Q: What surface does this nanobody cover on its target, S-adenosylmethionine decarboxylase proenzyme from Chloroflexota?

A: A mostly helical patch mixing charged, polar and hydrophobic side chains, with a strand at its edge. All structures and binding outcomes here are computed, and none has been tested by experiment.

Q: The target sequence is: MKVLGKHLLIEANKCNAKLIDDMDFIKSVMITAAKISGASIIGEKFHKFSPFGVTGILSIAESHITIHTWPEYYYAAIDIFTCSALFEPNKAANFLIKSLESKNFDIQEIERGTRNDIIIEPNTNNIHHEQKI

The starting nanobody is: EVQLQASGGGLVQPGGSLRLSCAASGITSRNTDMSWYRQAPGKQREVVATILYNEPIYYQDSVEGRFTISRDMAKNTVYLQMNSLKPEDTAVYFCNATSLKGPIKEYWGQGTQVTVSS

Predicted complex (target, then binder):
């Protein structure tokens, strides 16, 4: 059984509102997270919203990292998708959580693209874990 | 023209200390993250320490508590103080500057060899 990718969904709560509203800071920590995880950066797009918030997409050779922040709720939504064994997504996640000064966070890991001779649907919903007939 | 000049490598015994320097020219310290990387023989290049443009610092777990990154904004220079050196710290060390102004650009210095051996 083989999976094509791993997806980390991160709820970063109780973040520092000033940091997560700062587009240059968000750009800096996203790039650093990719670097410390062994990723090759292909491209990036970051945008600052008025009155609050930053969205960012970092394209890496192994897939992508994205962020969207709500400073008014002290919250950032982060996703890390990787298809490479050489990329260490937990290093990126831990660095971002620490850099945003999140005091309450949750990480959900999802397998993407499960492949074998017998097709098995990936478990994509940690909220609904009843798999009964 | 952006140039990064790294220096301070050498041969040292286990438990010894070295201080690496990286002088940058053609780039301002504002909006620039500075990093030290290392590459041991047969290994991939890895981040050792980073100091962000607004001064937060990251250390790789294996060096935290032993290495200190610092930055002199006036001299446009980044340093890596390496204490309690171990044989596994043997590598070529590279400095990297990442400009955040506009499209992201990375600049690399030439490596400096650090060898930790009896």
């Amino acid at each position: 059984m083989k999976v094509l990718g791993k997806h980390l969904l991160i709820e970063a709560n109780k973040c520092n509102a000033k940091l997560i509203d700062d587009m240059d800071f968000i750009k800096s920590v996203m790039i650093t997270a990719a670097k410390i995880s062994g990723a090759s950066i292909i491209g990036e797009k970051f945008h600052k919203f008025s009155p609050f918030g930053v969205t960012g997409i970092l394209s890496i050779a192994e897939s992508h990292i994205t962020i969207h922040t709500w400073p008014e709720y002290y919250y950032a939504a982060i996703d890390i998708f990787t298809c490479s064994a050489l990329f260490e997504p937990n290093k990126a996640a831990n660095f971002l959580i620490k850099s945003l000064e999140s005091k309450n966070f949750d990480i959900q890991e999802i397998e993407r693209g499960t492949r074998n001779d017998i097709i098995i649907e990936p478990n994509t919903n940690n909220i609904h874990h009843e798999q009964k007939i | 023209e952006v140039q990064l000049q790294a220096s301070g490598g050498g041969l040292v015994q286990p438990g010894g200390s070295l201080r690496l320097s990286c002088a940058a020219s053609g780039i301002t310290s504002r909006n620039t993250d500075m990093s030290w990387y290392r590459q041991a023989p047969g290994k991939q290049r890895e981040v050792v320490a980073t100091i962000l443009y607004n001064e937060p610092i990251y250390y790789q777990d294996s060096v935290e508590g032993r290495f200190t990154i610092s930055r002199d904004m006036a001299k446009n220079t980044v340093y890596l103080q390496m204490n309690s050196l171990k044989p596994e710290d043997t590598a070529v060390y590279f400095c990297n500057a990442t400009s955040l102004k506009g499209p992201i650009k990375e600049y690399w210095g030439q490596g400096t060899q650090v060898t930790v051996s009896s």

With each chain numbered sequentially, rather than by an antibody scheme, what meets what?

A: The binder's CDR1 meets target S28, and its CDR2 lies against target D24, F25, S28, I36 and F95. CDR3 reaches target K27, S28, I31, K35 and E44, while framework V47 rests on target K35 and I36. Each round is compared with the parent sequence, the best design up to then.

Q: Is the binder with D33S in CDR1 and Y53T in CDR2 a weaker or stronger partner?

A: Weaker, it is predicted. Binder D33 hydrogen-bonds to target S28, which serine only grazes. Binder Y53 lies against target D24, F25 and S28 and hydrogen-bonds to the F25 backbone, whereas threonine finds no lasting partner. Contacts shift elsewhere too. Both replacements are probably too short, though their effects cannot be separated.

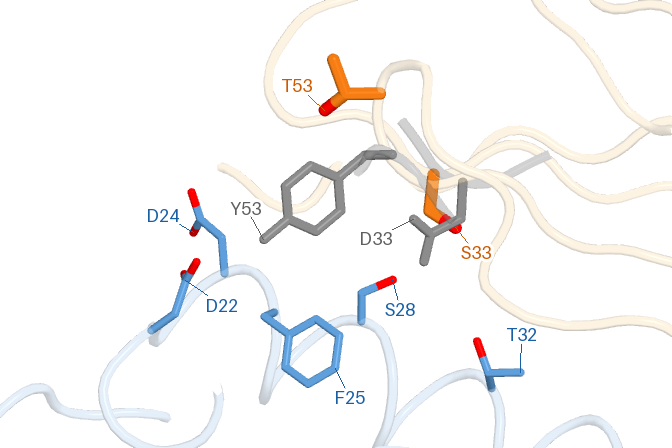
Y53T and D33S near target D24, F25 and S28, with old side chains gray, new ones orange and target residues blue. Each close-up shows one of several predicted models, with close polar atoms joined by dashes; only those that persist from model to model count as bonds in the text.

Q: Would you expect D33K with Y53H to help the binder engage the target?

A: No, it is predicted to hinder engagement greatly. The variant has no reliable placement, so its contacts cannot be read. Reversing the charge beside target S28, shrinking the ring against target F25, or both may be responsible.

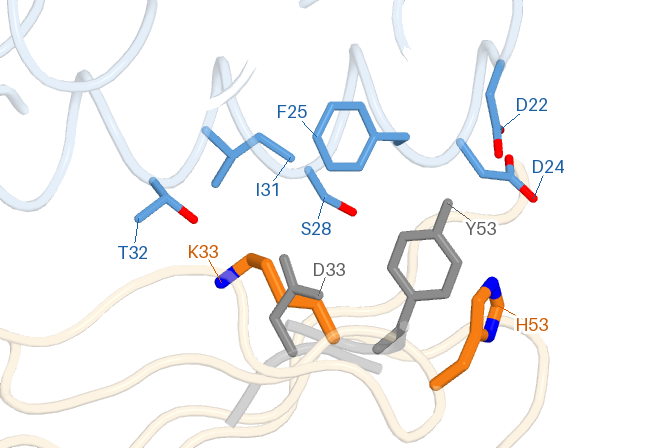
Y53H and D33K near target D24, F25 and S28.

Q: In which direction does I104V, in CDR3, push binding?

A: Nowhere; predicted binding stays about level. Like isoleucine, valine nestles against target K27, I31 and E44, and it adds a backbone hydrogen bond to E44. A smaller branched hydrophobe seems sufficient, but the parent keeps I104.

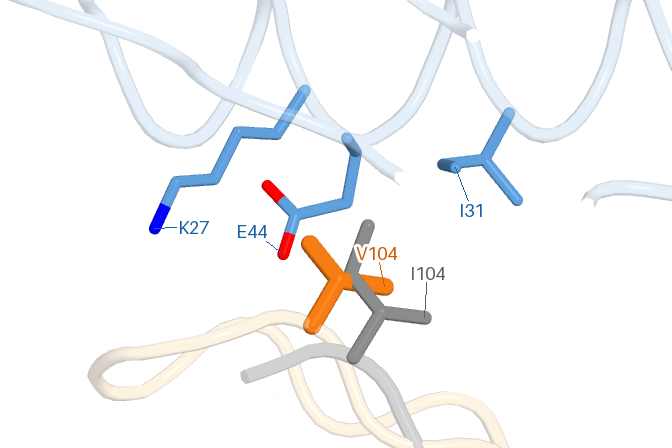
I104V beside target K27, I31 and E44.

Q: Is binding enhanced by L100I, also in CDR3?

A: Yes, enhanced in the prediction, and the swap joins the parent sequence. Leucine sits against target K27 and S28, isoleucine against D24 and S28, and both make a backbone hydrogen bond to K27. Branching nearer the backbone may fit this stretch of helix better.

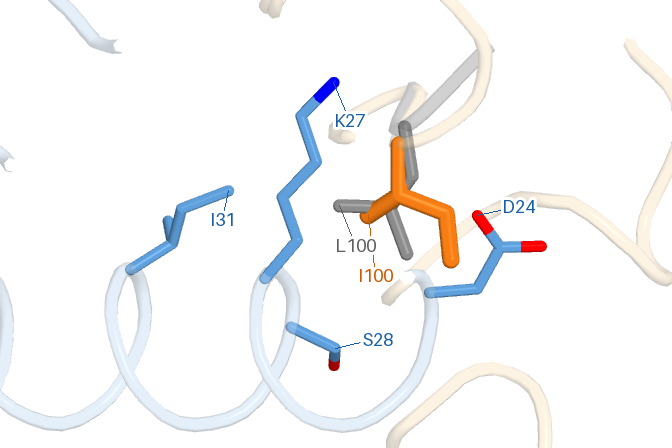
L100I beside target D24, K27, S28 and I31.

Q: Does K101G, next door, make a weaker or stronger partner?

A: Apparently neither, as modelled, so K101 stays. The binder's lysine touches target D24 and forms a salt bridge with it. Glycine gives that up, while binder I100 picks up contact with target K27. The bridge may be worth little, as is common for exposed charge pairs.

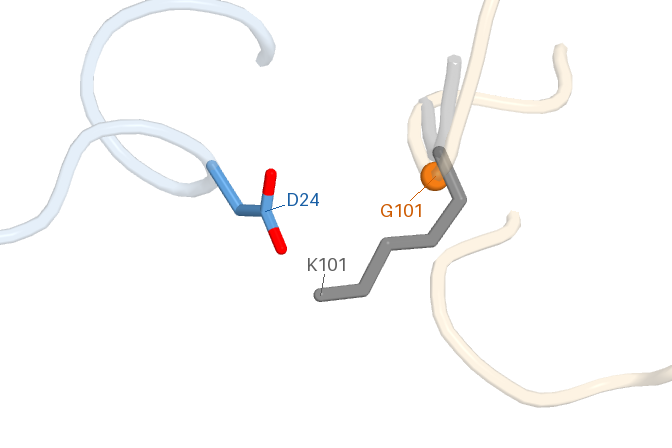
K101G beside target D24.

Q: Should I100S help engagement?

A: No, the prediction is that it hinders it. Serine keeps the backbone bond to target K27 and touches K27 and S28, but loses D24. Binder L52 gains contact with target S28, V29 and T32, which evidently does not make up for the smaller, polar side chain.

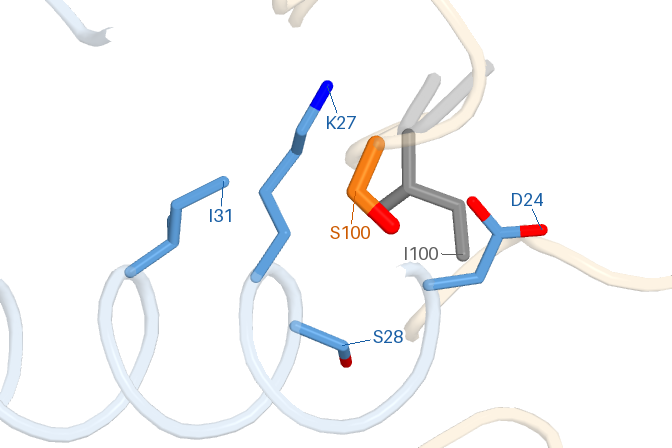
I100S beside target D24, K27, S28 and I31.

Q: Which way do Y58M in CDR2 and E106D in CDR3 push binding?

A: Sharply downward, in the prediction. Methionine still meets target I36 and F95, as the tyrosine does, but the shorter aspartate loses the salt bridge to target K35. Binder V47 also leaves target K35, and binder N54 leaves target F25. Neither swap can be blamed alone.

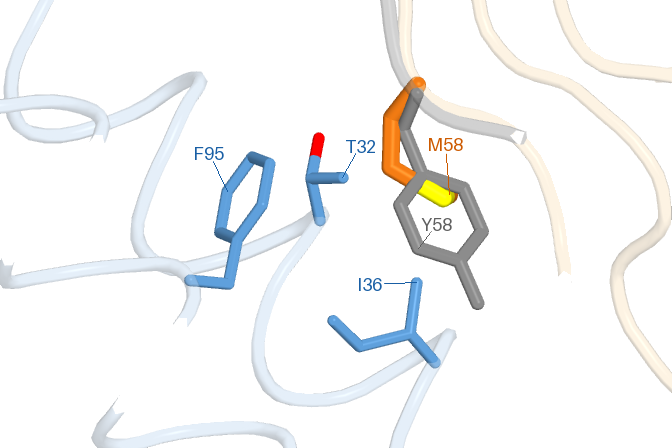
Y58M beside target T32, I36 and F95.

Q: Is binding enhanced by N96H with K101H, both in CDR3?

A: No, it is predicted to be diminished. At binder position 96, a hydrogen bond to target K35 becomes simple contact, and H101 scarcely reaches target D24. Since K101G is tolerated, suspicion falls on N96H, though it is not tried alone.

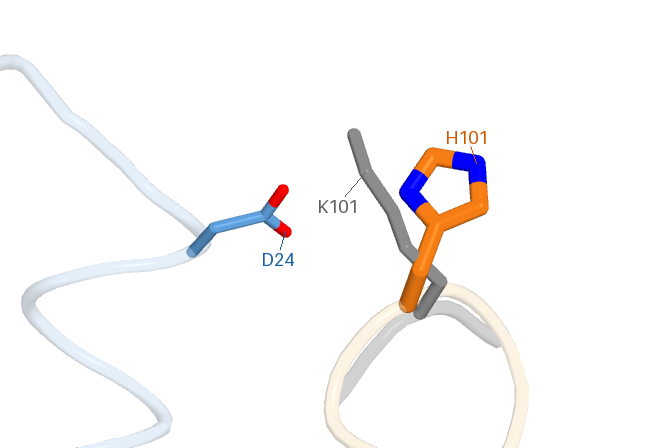
K101H beside target D24.

Q: Is the G102P variant, changed in CDR3, a weaker or stronger partner?

A: Far weaker, by prediction. Binder G102 makes a backbone hydrogen bond to target K27, which proline hardly touches. Proline lacks an amide hydrogen and restricts backbone angles, so it may deny the loop the shape that bond requires.

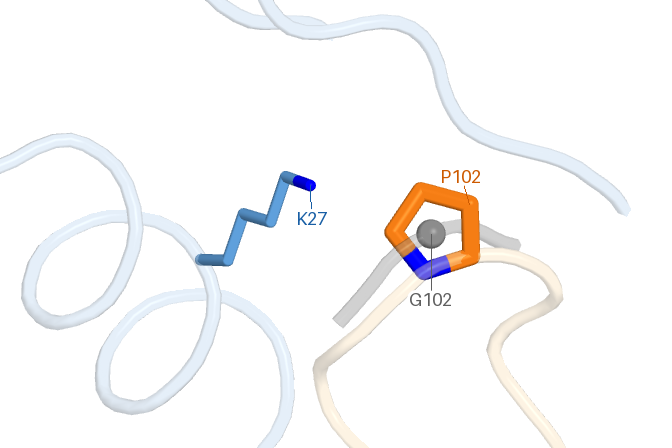
G102P beside target K27.

Q: Would you expect I104E to help?

A: No, engagement is expected to suffer. Glutamate touches target I31 and E44 and makes a backbone bond to E44, but loses K27, and binder N54 slips off target F25. An acid probably sits poorly between a hydrophobe and another acid, where isoleucine and valine both fit.

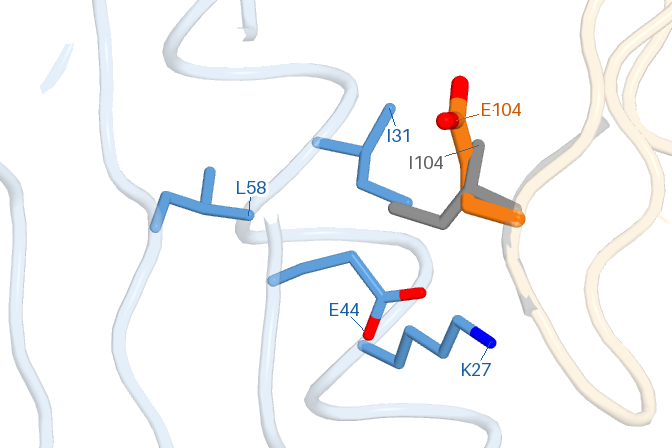
I104E among target K27, I31, E44 and L58.

Q: In which direction do Y58H and I100L push binding?

A: Downward, as computed. Histidine keeps the contacts with target I36 and F95, while leucine holds the backbone bond to target K27 but loses D24. Undoing the earlier gain at binder position 100 could explain the drop, leaving histidine's effect uncertain.

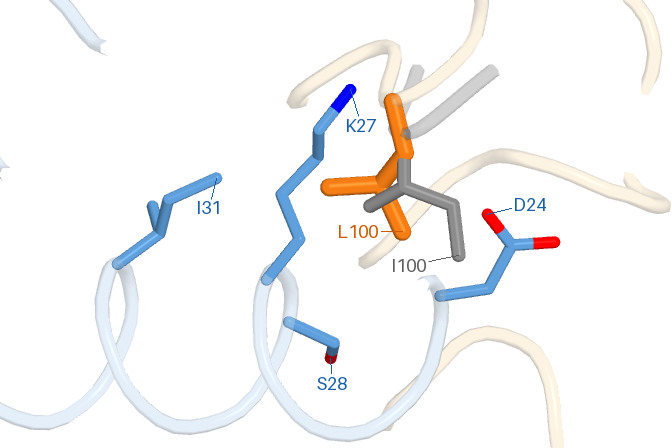
I100L beside target D24, K27, S28 and I31.

Q: Is binding enhanced by N54S with P56I, both in CDR2?

A: Yes, predicted binding improves, and both enter the parent sequence. Serine touches target F25 as asparagine does. Proline merely brushes F25, but isoleucine settles against target F25, F95 and S99, and binder L52 gains target V29 and T32. Covering that aromatic patch is a plausible cause, although neither swap is isolated.

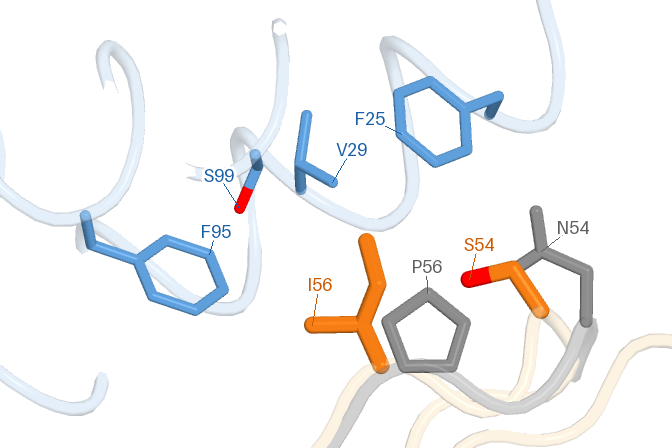
P56I and N54S near target F25, V29, F95 and S99.

Q: Do Y53P and I100L make a weaker or stronger partner?

A: Weaker, the prediction suggests. Proline forfeits the tyrosine's contacts with target D24 and F25, including the hydrogen bond, and only skims S28. Leucine no longer rests on target D24 or K27, though its backbone bond survives. Binder D33 gains a hydrogen bond to target T32, and binder E106 loses its salt bridge. Both swaps may contribute.

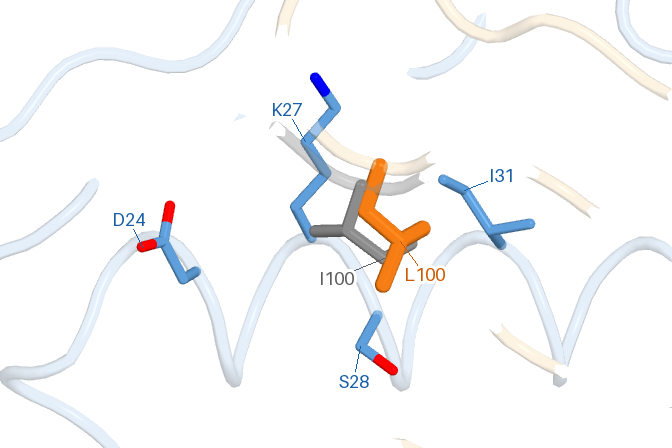
I100L beside target D24, K27, S28 and I31.

Q: Would you expect E106S to help engagement?

A: No, predicted engagement seems unaffected, and the parent keeps E106. Serine drops the salt bridge to target K35 and makes no stable contact. The bridge looks dispensable here, which casts doubt on its loss as the sole cause of the fall with Y58M and E106D.

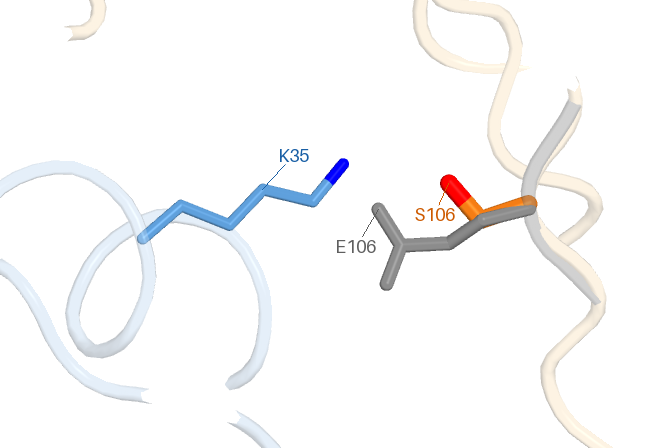
E106S beside target K35.

Q: Which way do S54R and G102S push binding?

A: Downward, according to the prediction. Arginine keeps target F25, adds L19 and forms a salt bridge with D22, while S102 hydrogen-bonds to target K27 in place of glycine's backbone bond. Binder I100 gains target I31, but binder I56 loses target S99 and binder K101 its bridge to target D24. These trades do not clearly explain the decline.

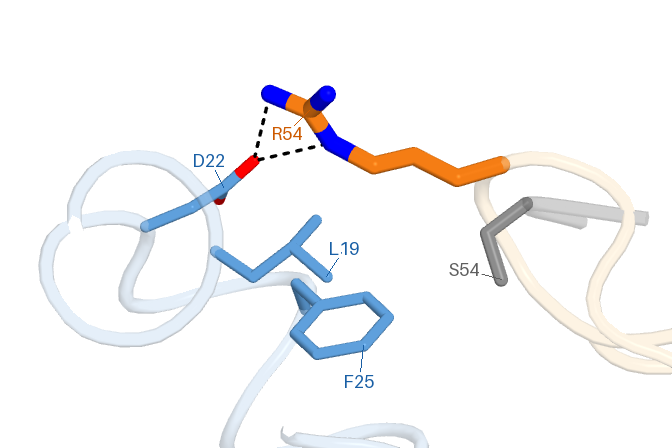
S54R beside target L19, D22 and F25.

Q: Which design comes out best overall?

A: The one carrying N54S, P56I and L100I, with a confidently modelled interface and far better predicted binding than the start: EVQLQASGGGLVQPGGSLRLSCAASGITSRNTDMSWYRQAPGKQREVVATILYSEIIYYQDSVEGRFTISRDMAKNTVYLQMNSLKPEDTAVYFCNATSIKGPIKEYWGQGTQVTVSS

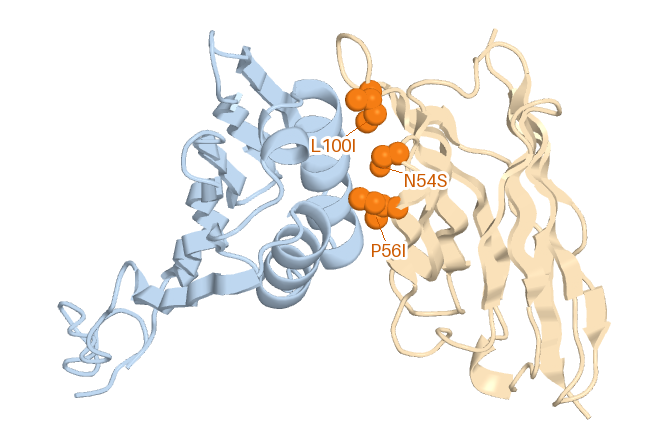
The final complex, target pale blue and binder pale orange, with the side chains changed by N54S, P56I and L100I as orange spheres.

Q: What does this target want from a binder?

A: The predictions favor hydrophobic coverage secured by hydrogen bonds. In CDR2, that means Y53 against target D24, F25 and S28, I56 with a small S54 at the F25 and F95 patch, and Y58 on I36 and F95. In CDR3, it means I100 against target D24 to S28, G102 bonding to K27, and isoleucine or valine at 104 beside I31. Binder D33 and N96 supply hydrogen bonds to target S28 and K35, though these, like Y53 and Y58, are only changed in paired swaps.

The salt bridges from binder K101 and E106 each appear optional. The predictions disfavor serine or leucine at binder position 100, proline at 102, an acid at 104, and every tested pair that replaces Y53 or Y58.